Side-chain swaps in a minibinder against a Campylobacterota antitoxin

The target is an antitoxin from Campylobacterota, possibly a single domain of it: MQALNYTTARNSLKSIIDEVCDNNEEVIVTTKNDKSVVIMSLDEYNRTHAQLKRELKEAKEQIERGEYLGIDEAFDRVIAKYAD

The starting design is a 68-residue minibinder: SLSREEIPRIKRELRRELLRAARGVMGSEESAEIFVSEVMIRLAQKNPSPYELIFNLRKVIEILKEEA

Backbone model:
């Protein structure tokens, strides 16, 4: 995943489109105003969207069947993986 | 990896946004909390990079807002 400032992204838009579509890479564009966007291919966006919808449906069904963590415990467990 | 300064900020912001979005599709605050917890665990089980995790969680927020 690349991060580019606004000026570089503006001047390289064609190359960014080619890279994200050809390589399934994401490009982050940042501005001086602390705004950020991600650029990705439309195909990857649609595939990711469908995959996550299935995960959400399965998560809802899992709740009906059983055991779960509290939200703070879940966040703490997940975040701990990245703190080191 | 995420910095120690970024972790608390991301936890507060994403937690709040996820709960708000989940409350729109779940029948109670309690069920919304449980749902968000399960989603967090499921996405983390895939061992994503920090950026992948954050991207997927924000995408979940979008999907939930569409379904609300």

The site is mostly helical. In the starting model, binder helix 1 lies against target Ile71, Phe75 and Ile79. Helix 2 spans target Leu56, Ala59 and Ile63, the loop containing Tyr68 and Leu69, and the helix beyond it. Helix 3 meets target Tyr45, His49, Leu52 and Leu56.

All structures and effects here are computed, so each verdict rests on a prediction and not on an experiment. Each candidate is built from the template, the best design so far, and compared with it. The starting design is the first template, and every swap is in the binder.

1. Swapping lysine 11 to tryptophan is predicted to leave affinity about the same. In helix 1, Lys11 rests on target Phe75 and forms a salt bridge with target Asp76. Trp11 gives up both and lies against target Val78 and Ile79. The new hydrophobic contact may offset the lost charge pair. The template is unchanged.

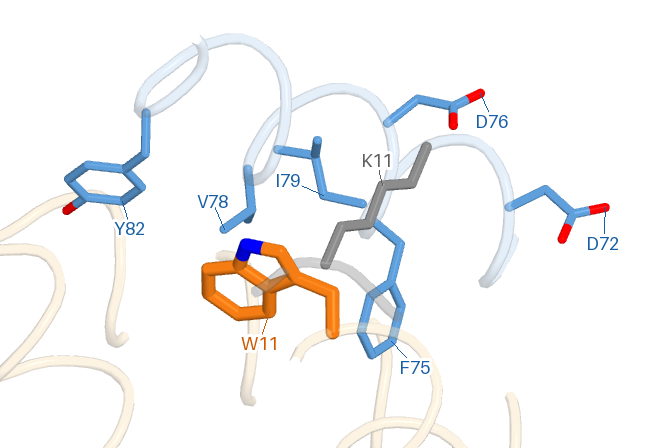
Lysine 11 to tryptophan, with the old side chain in gray, the new one in orange, and target residues including Phe75, Asp76, Val78 and Ile79 in blue. These views use one predicted model apiece and draw its polar contacts as dashes; only those that persist from model to model count as bonds in the text.

2. The binder with leucine 43 to valine roughly matches the template in predicted affinity. Leu43, in helix 2, only grazes target Leu52, and the shorter valine has no persistent target contact. That marginal contact appears dispensable, and the swap is not kept.

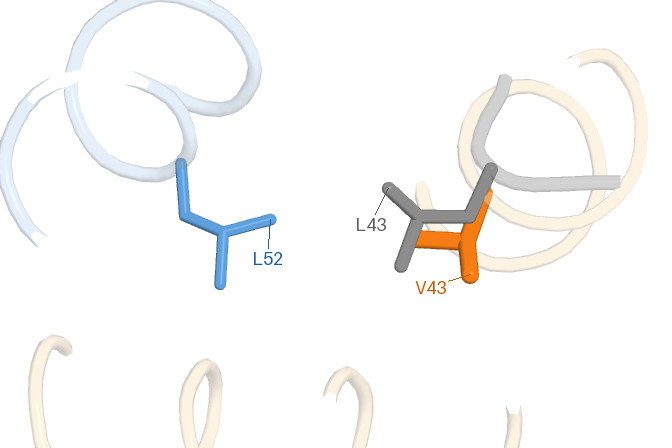
Leucine 43 to valine, beside target Leu52.

3. Predicted affinity for the leucine 18 to valine variant stays about level. Leu18 in helix 1 just reaches target Phe75, whereas Val18 makes no lasting contact. Elsewhere, binder Glu62 gains a hydrogen bond to target Tyr45, while binder Arg15 leaves target Phe75. Position 18 seems to have little direct contact to lose, and the template keeps leucine.

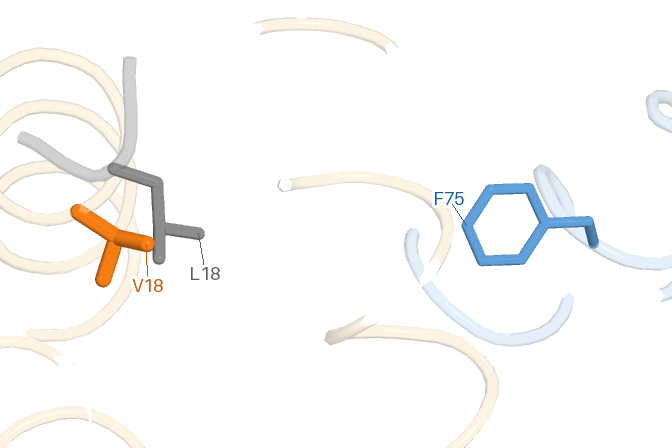
Leucine 18 to valine, near target Phe75.

4. Changing asparagine 47 to histidine likely makes the binder neither tighter nor looser than the template, as modelled. Asn47, in the loop after helix 2, hydrogen-bonds to target Lys81, while histidine finds no stable partner. Binder Lys59 gains a hydrogen bond to target Thr48, and helix 1 loses some packing. The loop bond appears nonessential, but Asn47 stays.

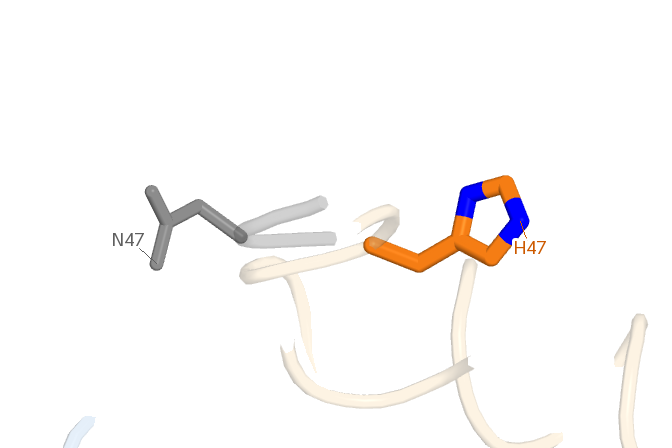
Asparagine 47 to histidine, with the old binder overlaid on the new pose and no target residue near enough to draw.

5. Incorporating leucine 43 to asparagine is predicted to reduce affinity. Leu43 has only light contact with target Leu52, and the candidate cannot be placed reliably on the target, so its contacts offer no explanation. Since valine is tolerated here, the cost may come from asparagine's polarity or its poor fit to a helix. The swap is dropped.

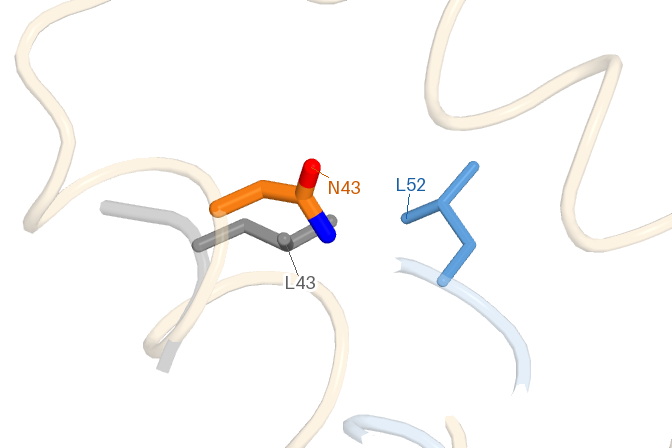
Leucine 43 to asparagine, shown with target Leu52.

6. The binder with isoleucine 63 to asparagine is predicted to underperform the template. Binder Ile63, in helix 3, nestles among target His49, Leu52, Lys53 and Leu56. With asparagine, no dependable binding arrangement emerges. A small polar amide is probably a poor cover for the two target leucines, and isoleucine is retained.

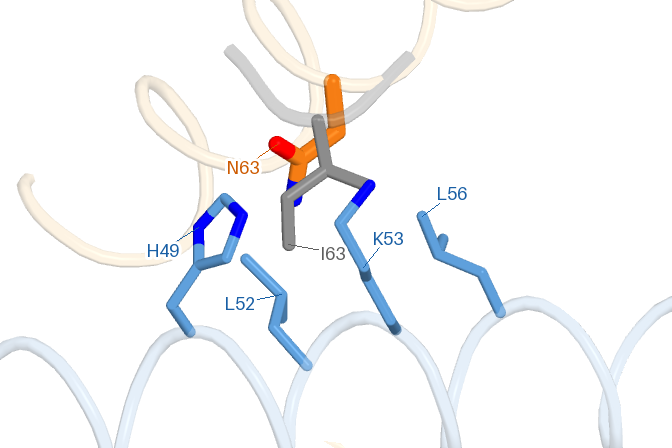
Isoleucine 63 to asparagine, with target His49, Leu52, Lys53 and Leu56.

7. Predicted affinity for the isoleucine 63 to arginine variant goes down. The placement is again too uncertain to show what replaces the isoleucine's packing. Arginine is long enough to reach the patch, but would bring a charge near target Leu52, Leu56 and Lys53. Both swaps at this position suggest a need for a nonpolar side chain, and the template stands.

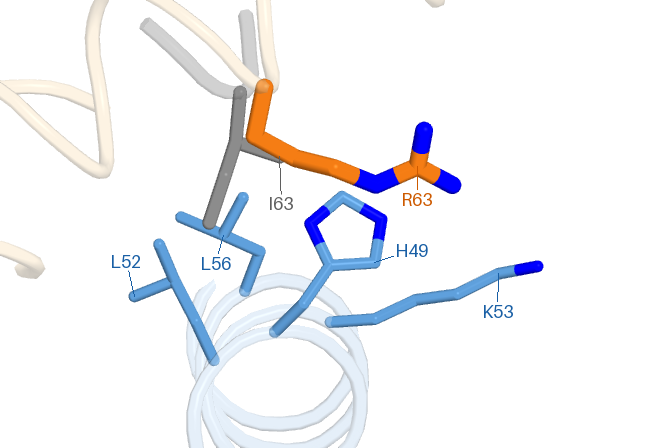
Isoleucine 63 to arginine, with target His49, Leu52, Lys53 and Leu56.

8. Together, isoleucine 34 to lysine, serine 37 to alanine and leucine 64 to methionine give a binder predicted to be tighter than the template. In helix 2, Lys34 preserves the packing against target Ile63 and Tyr68 and adds a hydrogen bond to that tyrosine, as its long stem and polar tip allow. Ala37 trades serine's hydrogen bond to the target Leu69 backbone for nonpolar contact with target Ile71. In helix 3, Met64 only brushes target Leu56, where leucine sat more firmly. Binder Leu2 also gains packing and a backbone hydrogen bond with target Tyr82. No single swap can be credited, and all three enter the new template.

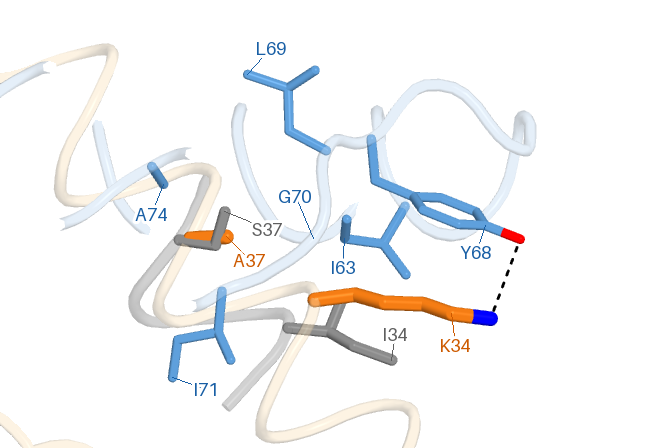
Serine 37 to alanine and isoleucine 34 to lysine, with target residues including Ile63, Tyr68, Leu69 and Ile71.

9. Incorporating glutamate 38 to glutamine is predicted to boost affinity. Both side chains reach from helix 2 to touch target Ala59 and hydrogen-bond to target Gln62. Gln38 adds packing against target Ile63 and Tyr68, and hydrogen bonds to the backbone of target Glu67 and Leu69. An amide can donate as well as accept hydrogen bonds, which probably suits this loop better than a carboxylate that only accepts. This candidate becomes the template.

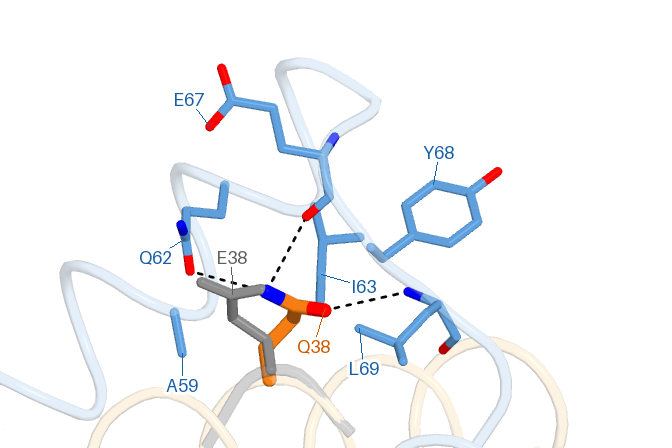
Glutamate 38 to glutamine, among target Ala59, Gln62, Ile63, Glu67, Tyr68 and Leu69.

10. The binder with serine 31 to glutamate is expected to bind about as well as the template. Either residue in this helix 2 position merely skims target Ile63, so the added charge finds no evident partner. Binder Lys34 loses its hydrogen bond to target Tyr68 with no clear penalty. Ser31 remains.

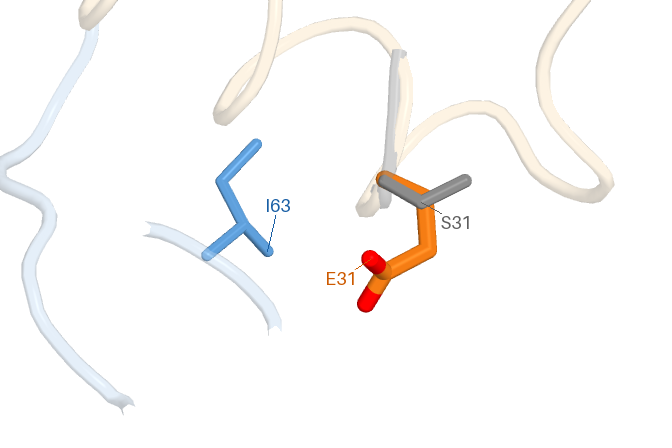
Serine 31 to glutamate, near target Ile63.

11. Predicted affinity for the glutamine 45 to glutamate variant is essentially unchanged. Gln45, in helix 2, lies at the limit of contact with target Lys81. Glutamate could in principle pair with that lysine, but it stays equally peripheral and forms no salt bridge. The swap is not carried forward.

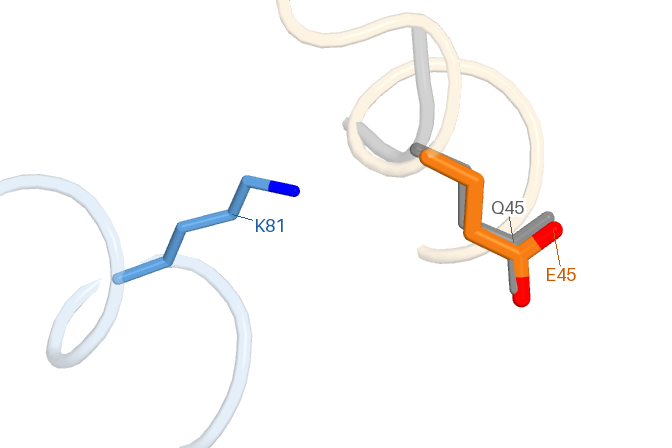
Glutamine 45 to glutamate, near target Lys81.

12. Changing lysine 59 to leucine likely tightens binding relative to the template, according to the prediction. Lys59 in helix 3 hydrogen-bonds to target Tyr45 and His49 and lies against both and target Leu52. Leu59 forfeits those bonds but keeps the packing and extends it to target Thr48, while binder Glu66 gains a hydrogen bond to target His49. The patch seems to favor a hydrophobic group over a charge that is costly to bury. Leu59 joins the template.

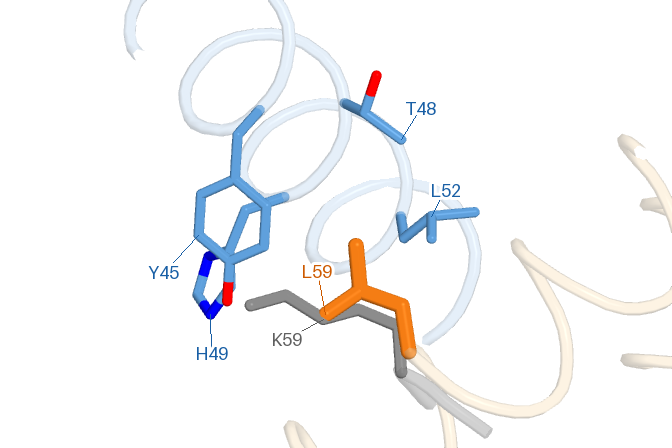
Lysine 59 to leucine, against target Tyr45, Thr48, His49 and Leu52.

13. Incorporating proline 50 to arginine is not expected to alter affinity appreciably. Pro50, early in helix 3, sits against target Tyr82. Arg50 instead hydrogen-bonds to that residue's backbone and forms a salt bridge with target Asp84, but binder Leu2 loses its hold on target Tyr82. The gains and losses may cancel, and proline is kept.

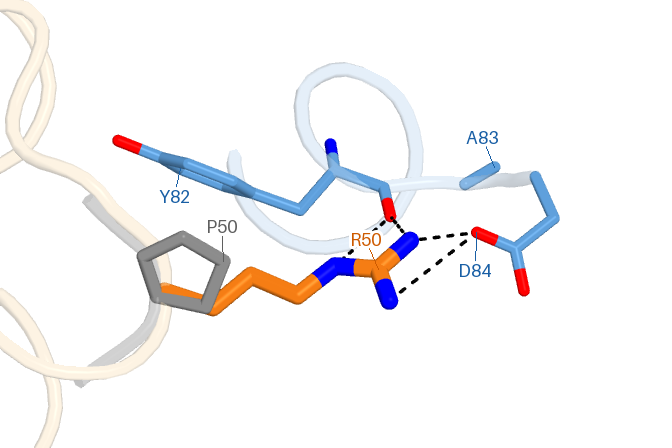
Proline 50 to arginine, beside target Tyr82, Ala83 and Asp84.

14. The binder with isoleucine 7 to valine is on a par with the template in computed affinity. Both residues contact target Ile79 from helix 1, so the extra methyl group of isoleucine appears to add little. The template does not change.

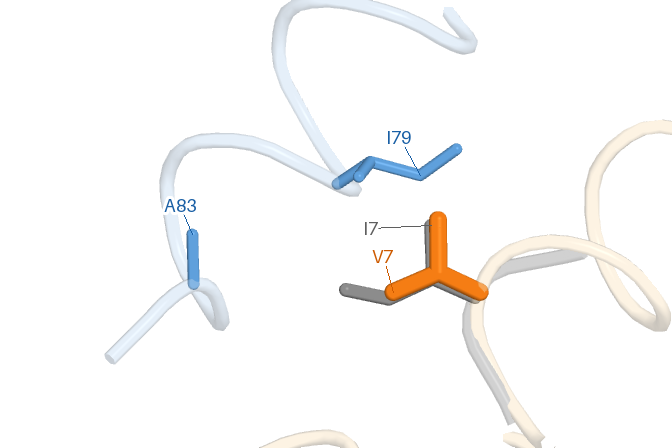
Isoleucine 7 to valine, with target Ile79 and Ala83.

15. Predicted affinity for the variant combining isoleucine 10 to methionine, leucine 18 to isoleucine and isoleucine 41 to tyrosine falls sharply. In helix 1, Met10 loses the contacts that isoleucine makes with target Phe75 and Ile79, while position 18 still only grazes target Phe75. In helix 2, Ile41 sits against target Ala74 and Arg77, whereas Tyr41 meets target Leu69. Binder Leu2 also parts from target Tyr82. Lost helix 1 packing or an oversized ring at position 41 could be responsible, but the swaps are not tested separately. None is kept.

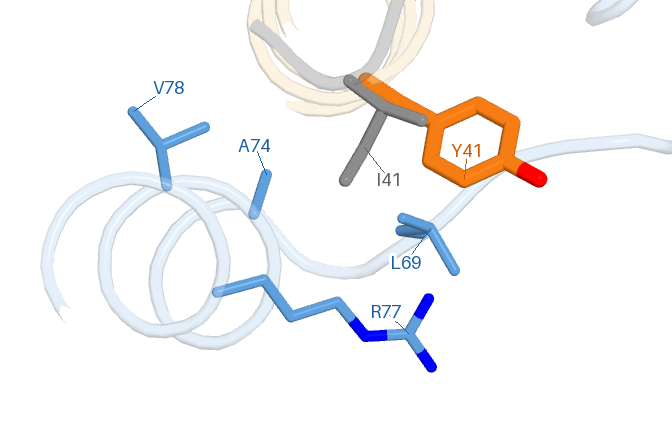
Isoleucine 41 to tyrosine, with target Leu69, Ala74, Arg77 and Val78.

16. Swapping alanine 37 to leucine makes the modelled binder far looser than the template. Ala37 fits against target Ile71, whereas Leu37 contacts target Phe75. Binder Arg15 and Leu19 lose target Ile71, and binder Ile10 loses target Ile79. Since serine and alanine both fit here, leucine's bulk probably wedges this target helix away from binder helix 1. Alanine stays.

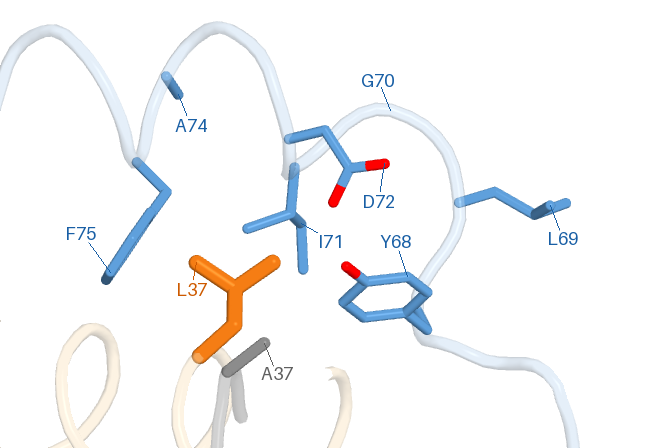
Alanine 37 to leucine, with target residues including Leu69, Ile71, Ala74 and Phe75.

17. Incorporating isoleucine 10 to leucine is predicted to have little effect on affinity. Ile10 in helix 1 rests against target Phe75 and Ile79, and Leu10 touches both only lightly. Looser contact from a similarly hydrophobic residue appears tolerable, and the template retains isoleucine.

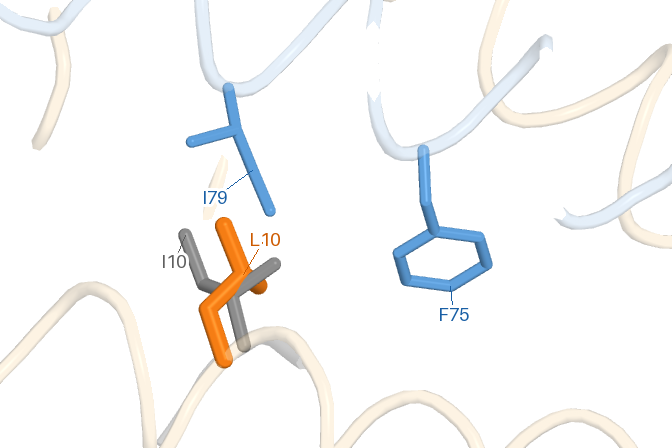
Isoleucine 10 to leucine, near target Phe75 and Ile79.

The best design overall is candidate 12, which is predicted to bind far better than the starting design. It carries isoleucine 34 to lysine, serine 37 to alanine, glutamate 38 to glutamine, lysine 59 to leucine and leucine 64 to methionine.

Its sequence is: SLSREEIPRIKRELRRELLRAARGVMGSEESAEKFVAQVMIRLAQKNPSPYELIFNLRLVIEIMKEEA

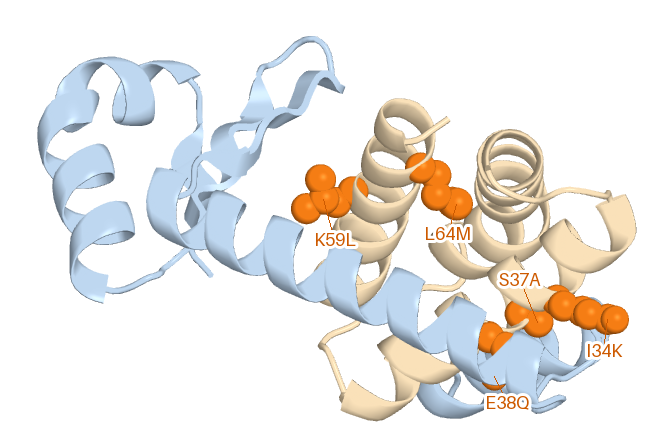
The whole final complex, with the target in pale blue, the binder in pale orange and side chains that differ from the start as orange spheres.

The predictions favor a binder that covers the target's helical faces with nonpolar side chains and meets its loop with hydrogen bonds. Binder positions 59 and 63 do best with aliphatic residues, here leucine and isoleucine, along the target surface from Tyr45 to Leu56. Binder position 38 favors glutamine, whose amide engages the backbone of target Glu67 and Leu69, and position 37 favors a small residue beside target Ile71. In the final model, binder Phe35 and Met40 supply further hydrophobic packing, and binder Arg15, Arg42 and Lys46 pair with target acids, although no candidate tests these positions.

The predictions argue against bulk at binder position 37, polar or charged residues at 63, asparagine at 43, and the combination of Met10, Ile18 and Tyr41. Conservative aliphatic swaps made singly at binder positions 7, 10, 18 and 43, and added charges at 31, 45 and 50, make little difference to predicted affinity.